# Minibinder variants against a molybdopterin dinucleotide-binding domain protein

The starting design was a 63-residue helical minibinder that sat against a molybdopterin dinucleotide-binding domain-containing protein from Syntrophoarchaeum, mainly through its first and third helices. All structures and effects on binding described here were computed, not measured.

Target sequence: MAGISRLIQAPEYEIKILIISDIFQSAESCRGRISREYQDLSAVVYLDKEDMKAWSIKDGMNVTLFNENGKIVVTGRSSKEEHRGIGLMPPSIYSMRLASFDETSGAIPLMIEARIRRGDGEVTGIRELCKKI

Starting binder: SEDEEIDELLEVLMILEEAVKSRTKLSDATKRRIKKIIRANAHVISENLRFYFKYLFKKVENQ

This is the structural model for those sequences.
Amino acid sequence: MAGISRLIQAPEYEIKILIISDIFQSAESCRGRISREYQDLSAVVYLDKEDMKAWSIKDGMNVTLFNENGKIVVTGRSSKEEHRGIGLMPPSIYSMRLASFDETSGAIPLMIEARIRRGDGEVTGIRELCKKI
Amino acid sequence: SEDEEIDELLEVLMILEEAVKSRTKLSDATKRRIKKIIRANAHVISENLRFYFKYLFKKVENQ
């Protein structure tokens, strides 16, 4: 029985992360210092309410977003708008950690393909996020 | 130290993100200083984040 609890993992679901420039906010009160406010604003994914129900994700619950480029833990928040299969994130070091860049274009992606599952850890720290691995 | 190098990059990040968002022009001296900081410290972060810093800097450079 003990081994079963270690093997049980939350289901994974496909998600496309849409990078929304209009919600691109810096923490003015931080004044050039990375802080909790940057994390609060950037380490968030806005999810469709029906997706949250289907995926058993409650508002404010931490979630793991991952793909071949990396893995991050952020806070899941319910969106006021309907966008099944799509999560909304600002451009930031959190969302860009998962990005695939086309070196010929020089642009950040508008859409990032990823997977999502309920997370059981703390939001990825800013320093941890920056480290190579 | 790696933590100090990351801290310098994070400071630059905040300046660049704010400048892009607000469409604020940075002085040539400030841009040169930021470019040097990125070049000197970028080795401690992932390839994805290095590209993001270059992207932000290009946005600021073209303002």

Binder helix 1 ran past target Cys130, Ile126, Ile34 and Tyr38, with a salt bridge from binder Asp7 to target Arg127. Helix 3 covered target Ile93, Met96, Phe101 and Ile108, and the loop before it lay beside target Cys130. Each variant was compared with its parent, the best design up to that point.

## 1. D7Y/L49F

D7Y/L49F was predicted to weaken binding greatly. In helix 1, Tyr7 gave up the salt bridge to target Arg127 and only grazed Arg33. In helix 3, Phe49 kept target Ile93 and Cys130 but lost Met96. Either the missing charge pair or the bulkier ring could have been responsible.

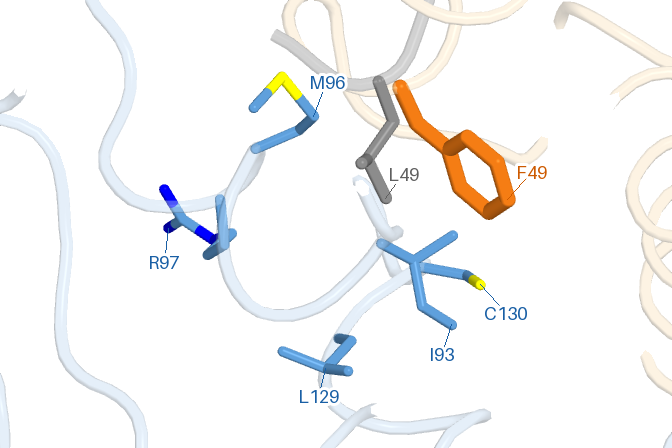
L49F beside target Ile93, Met96 and Cys130, with the old side chain gray, the new one orange and target residues blue. Each close-up shows one of several predicted models, with close polar atoms joined by dashes; the text counts only contacts that most of the models share.

## 2. F51L/Y55L

The F51L/Y55L variant scored below the parent. Leu51 still met target Phe101 and Glu103 but no longer Gly106, while Leu55 added Phe101 and Gly106 to its contacts with Ala107 and Ile108. This patch stayed covered, but perhaps less snugly than by the aromatic rings of helix 3.

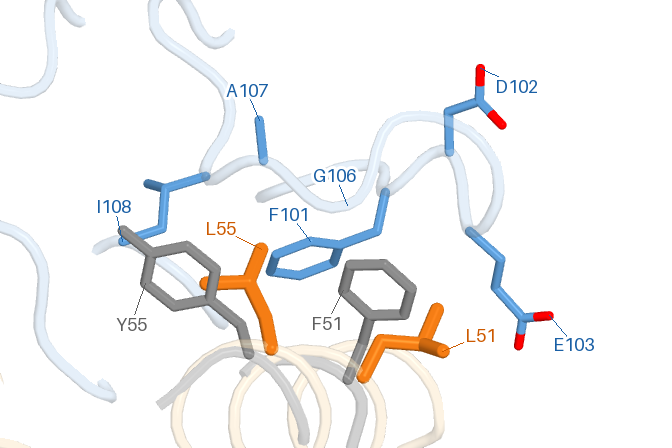
F51L and Y55L near target Phe101, Gly106 and Ile108.

## 3. E2Q/S46G

E2Q/S46G left predicted binding about the same. Glu2 in helix 1 had only brushed target Lys131, and Gln2 found no lasting partner. In the loop, Gly46 skimmed target Cys130 and Lys132 much as serine had. Neither original side chain seemed to contribute much.

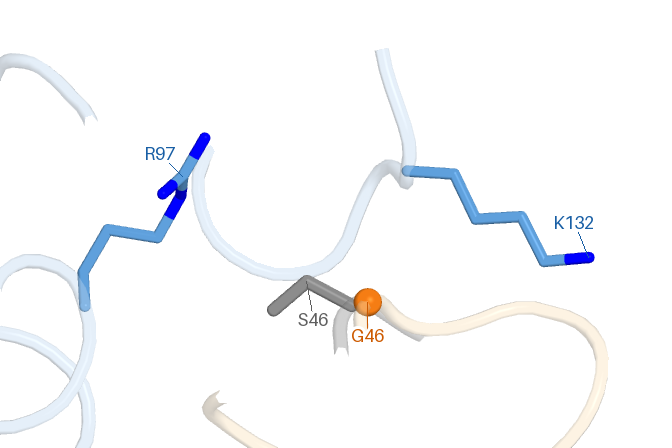
S46G near target Arg97 and Lys132.

## 4. E18M/Y52E

With E18M/Y52E, the design was expected to be a much weaker binder. It could not be placed reliably on the target, so its contacts are unknown. Glu18 in helix 1 had been peripheral, whereas Tyr52 in helix 3 had rested on target Ser92, Ile93 and Met96. A carboxylate on that largely nonpolar surface is the likelier cause.

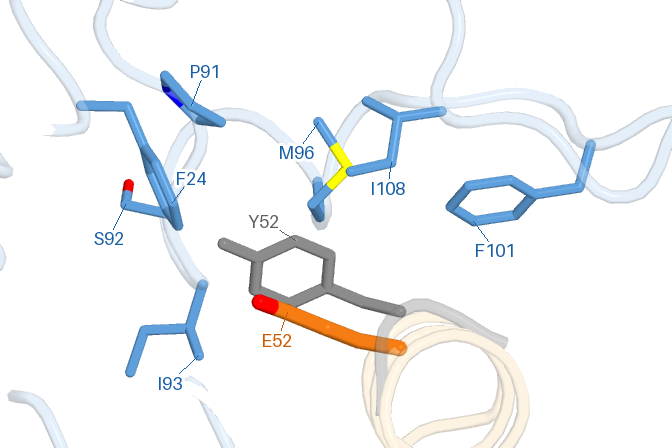
Y52E with target Ser92, Ile93 and Met96.

## 5. L10Q/R50K

L10Q/R50K scored far below the parent. Leu10 in helix 1 had nestled among target Ile34, Ile126 and Cys130; Gln10 retained only Ile126. Lys50 in helix 3 had no stable contact, whereas arginine had sat near the like charge of target Lys132. A polar amide in a hydrophobic site probably explains more of the loss.

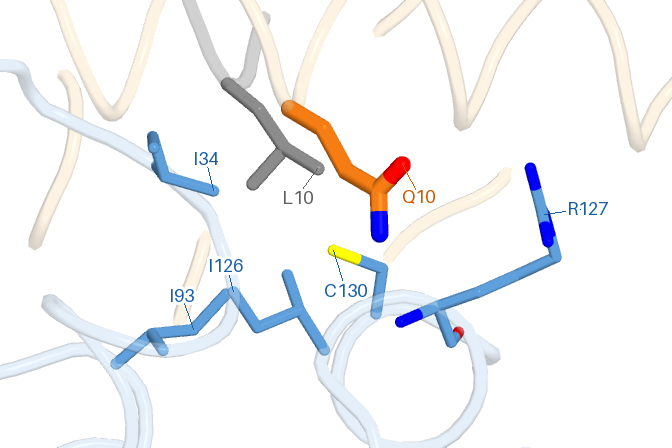
L10Q among target Ile34, Ile126 and Cys130.

## 6. E11L/N48K

A large weakening of binding was predicted for E11L/N48K. Leu11 gave helix 1 a new contact with target Ile34. In helix 3, Lys48 preserved asparagine's hydrogen bond to the target Ala99 backbone and added one to the Arg97 backbone. It also brought a positive charge close to that arginine, and repulsion may have outweighed the gains.

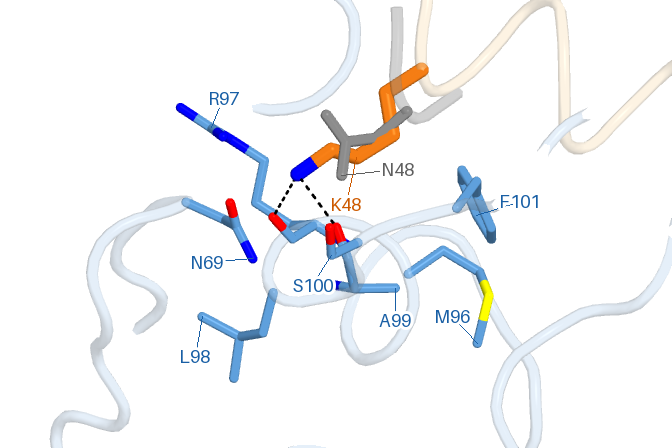
N48K beside target Arg97, Ala99 and Phe101.

## 7. L49F/Y52V

The L49F/Y52V variant was expected to be a weaker binder. Phe49 again lost target Met96. The short Val52 kept Met96 and touched Phe24, but left Ser92 and Ile93. Binder Met14 and Glu17 also stopped leaning on target Tyr38, suggesting that changes in helix 3 had disturbed helix 1.

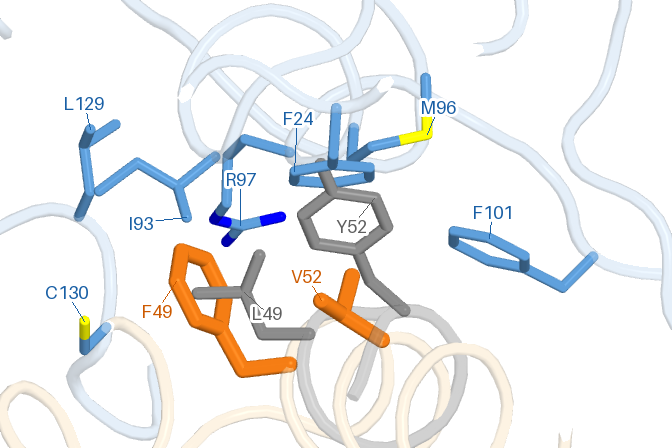
Y52V and L49F near target Phe24, Ile93 and Met96.

## 8. L10F/L49Y

L10F/L49Y was predicted to weaken binding. Phe10 gained target Tyr38 and Ile93 while losing Cys130. Tyr49 added target Arg97 and Leu129 and hydrogen-bonded to the Ile93 backbone. However, binder Asn48 lost its bond to target Ala99. The larger rings may have displaced their neighbours, so broader contact need not mean a better fit.

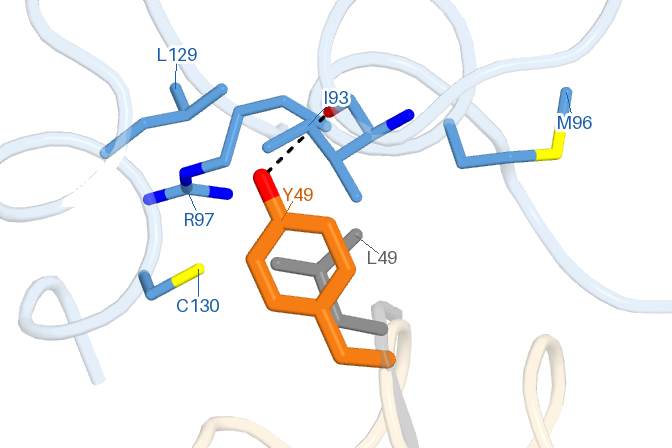
L49Y among target Ile93, Met96, Arg97, Leu129 and Cys130.

## 9. E11Y

E11Y scored level with the parent. Glu11 had no persistent contact, and tyrosine only skimmed target Gly32. This helix 1 position apparently lay too far out for a ring to help.

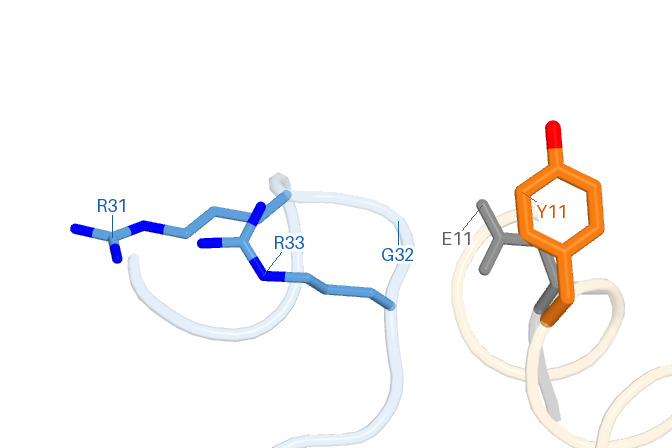
E11Y near target Arg31, Gly32 and Arg33.

## 10. L10I

L10I was predicted to strengthen binding, and this variant became the parent. Ile10 stayed against target Ile126 and gained Arg127, while leaving Ile34 and Cys130. Helix 1 also lost some contacts elsewhere, so contacts alone do not explain the gain. A compact, branched hydrophobic side chain may simply have seated better here.

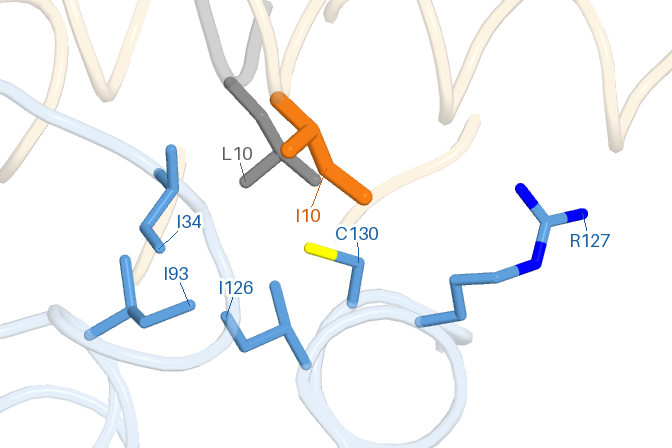
L10I among target Ile34, Ile126, Arg127 and Cys130.

## 11. M14F/S22K

Predicted binding was essentially unchanged by M14F/S22K. In helix 1, Phe14 kept methionine's contacts with target Arg33 and Tyr38 and added Gly32 and Ser35. Lys22 reached target Cys30, where serine had lacked a partner. Binder Leu13 lost target Tyr38, which may have offset these additions.

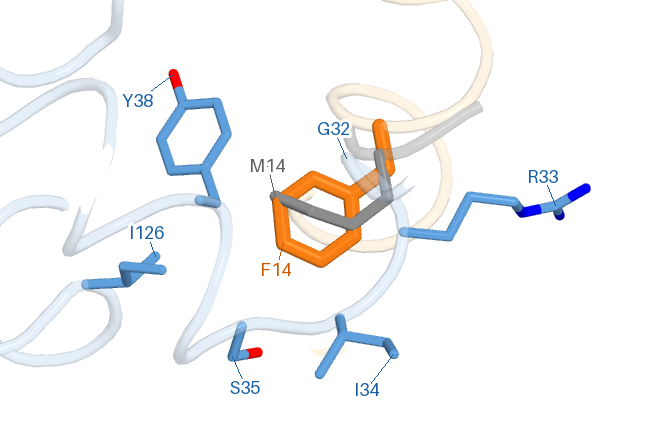
M14F beside target Gly32, Arg33, Ser35 and Tyr38.

## 12. H43F

The H43F variant scored below the parent. Residue 43, in helix 2, hydrogen-bonded to target Lys132 through its own backbone both before and after. The contacts offer no explanation, though an exposed nonpolar ring might have been unfavorable.

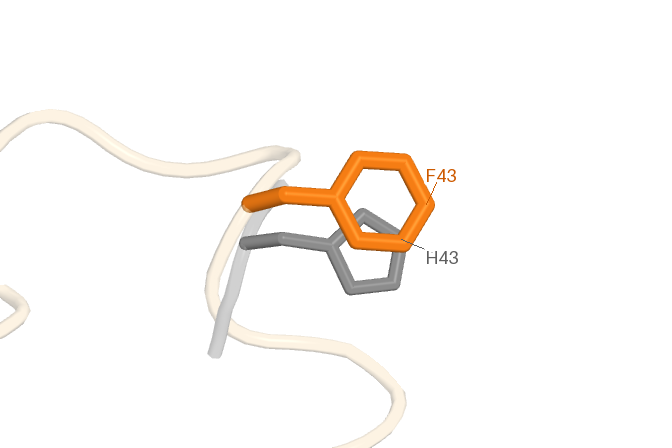
H43F, with no target residue close enough to be drawn.

## 13. M14F/F51M

M14F/F51M was expected to bind about as well as the parent. Phe14 touched target Arg33 and Tyr38, as methionine had. Met51 held target Phe101 and exchanged Gly106 and Ala107 for Glu103. Both positions seemed to accept another large hydrophobic side chain.

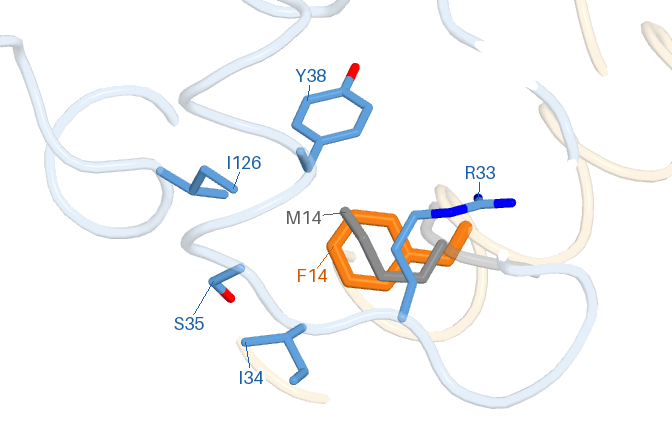
M14F near target Arg33 and Tyr38.

## 14. K21F/F51L

Weaker binding was predicted for K21F/F51L. Lys21 in helix 1 had no steady partner in this parent, and Phe21 reached target Pro91. Leu51 kept target Phe101 but left Gly106 and Ala107, while binder Tyr52 lost target Ile93. Both Leu51 variants fared worse, although neither isolated that mutation.

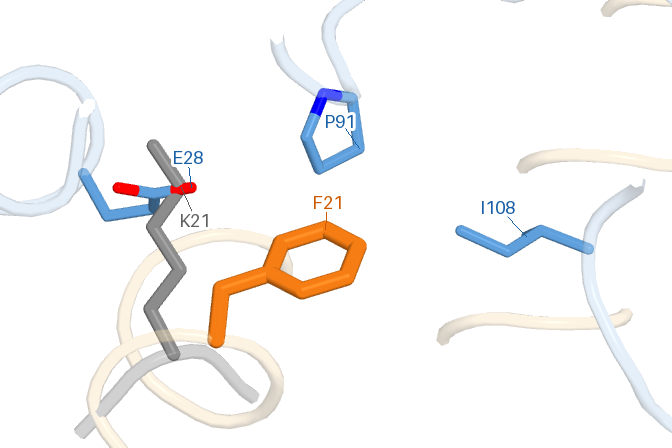
K21F near target Glu28, Pro91 and Ile108, with the old binder laid onto the new pose.

## 15. S22K/I45L

The S22K/I45L variant was expected to be a stronger binder and replaced the parent. Lys22 made no lasting contact. In the loop, Leu45 lay against target Cys130 as isoleucine had, and a backbone-to-backbone hydrogen bond appeared between binder Val44 and target Lys132. Since S22K had also been in a neutral variant, leucine settling the loop is the more plausible, though unproven, cause.

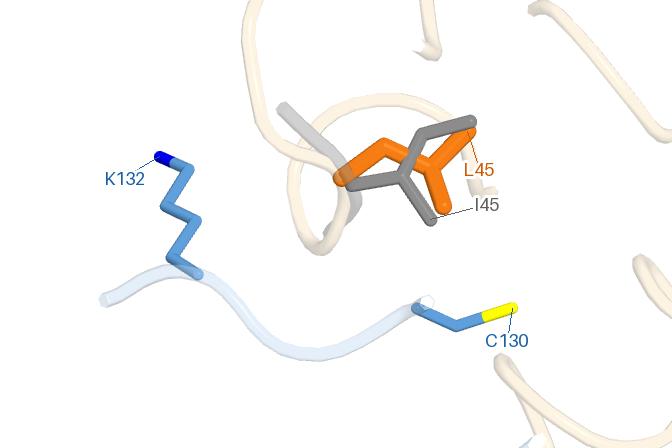
I45L beside target Cys130 and Lys132.

## 16. V44D

V44D was predicted to weaken binding sharply. Asp44 in helix 2 kept the backbone bond to target Lys132 but formed no salt bridge, and binder Ile10 lost target Arg127. These changes hardly account for so large a drop. Valine may have supported the binder's own fold in a way a charged side chain could not.

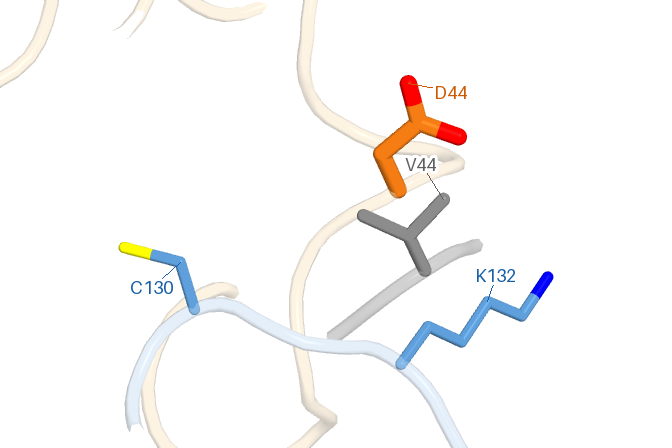
V44D near target Cys130 and Lys132.

## 17. E2R/L45V

E2R/L45V scored far below the parent. Arg2 lost glutamate's slight contact with target Lys131, and Val45 still touched target Cys130, so the contacts reveal little. Valine may have been too short to brace the loop, or arginine unwelcome near a positively charged stretch of the target.

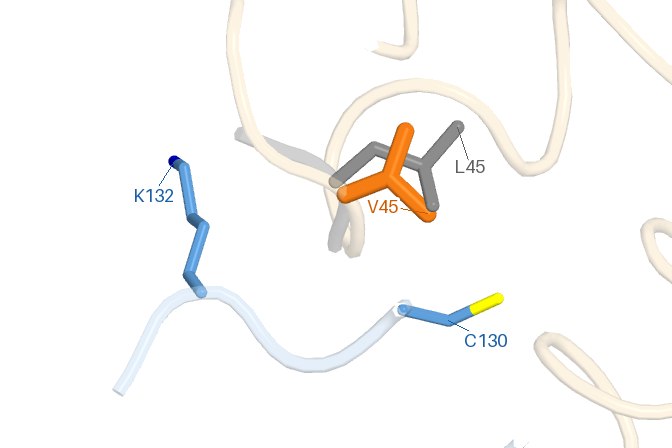
L45V beside target Cys130 and Lys132.

## 18. N48S/L49V

With N48S/L49V, the design was expected to be a weaker binder. Ser48 kept the hydrogen bond to the target Arg97 backbone but lost the one to Ala99. Val49 retained target Ile93 while losing Met96 and Arg97. Both side chains were probably too short to reach their former partners.

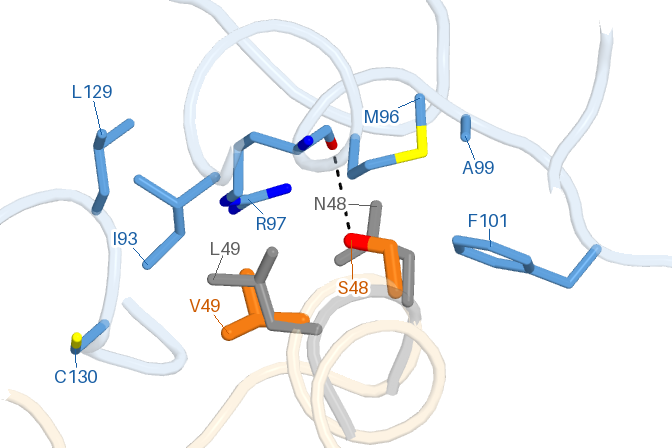
N48S and L49V near target Ile93, Met96, Arg97 and Ala99.

## 19. K21Q/S46P

K21Q/S46P was predicted to strengthen binding and was kept. Gln21 traded lysine's contact with target Gln25 for glancing ones with Phe24, Ser29 and Cys30. Pro46 pressed against target Arg97, Cys130, Lys131 and Lys132, a region serine had only brushed. Binder Asn48 gained a hydrogen bond to the target Met96 backbone, although binder Val44 lost its bond to target Lys132. Proline plausibly filled space and stiffened the entry to helix 3, but it was not tested alone.

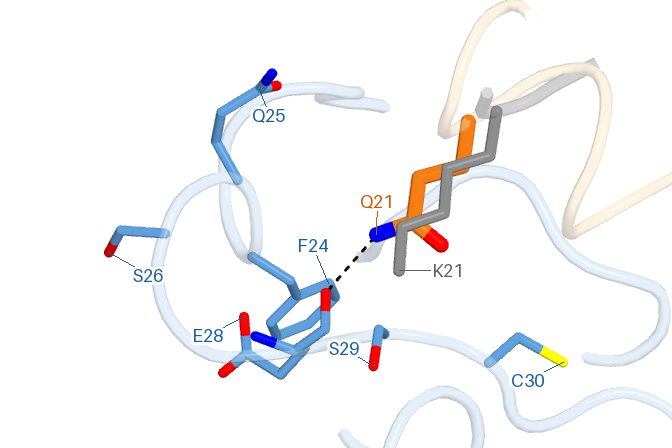
K21Q near target Phe24, Gln25, Ser29 and Cys30.

## The resulting design

The best design carried L10I/K21Q/S22K/I45L/S46P. It scored far above the starting design, with a confidently predicted interface.

Final binder: SEDEEIDELIEVLMILEEAVQKRTKLSDATKRRIKKIIRANAHVLPENLRFYFKYLFKKVENQ

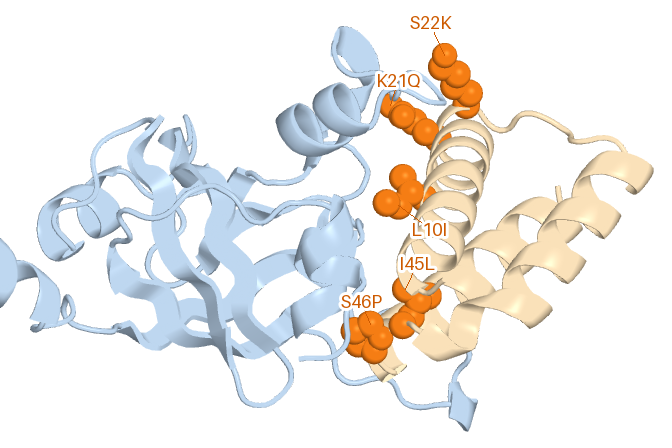
The final complex, with the target pale blue, the binder pale orange and side chains that differ from the start as orange spheres.

## What this target wants

The predictions favored closely fitted hydrophobic side chains at the centre: binder Ile10 against target Ile126, and binder Leu49 and Tyr52 over target Ile93 and Met96. In the loop they favored binder Leu45 and Pro46 beside target Cys130, preceded by His43 and Val44. The favored polar anchors were binder Asp7, paired with target Arg127, and binder Asn48, bonded to the target backbone at Met96, Arg97 and Ala99. Binder positions 14 and 51 accepted methionine or phenylalanine, and position 11 tolerated tyrosine.

The predictions disfavored glutamine at binder position 10, glutamate or valine at 52, rings at 10 and 49, leucine at 51, shorter side chains at 45, 48 and 49, and lysine at 48 near target Arg97. These lessons came from paired mutations and remain inferences; only the gain from L10I and the losses from H43F and V44D were isolated.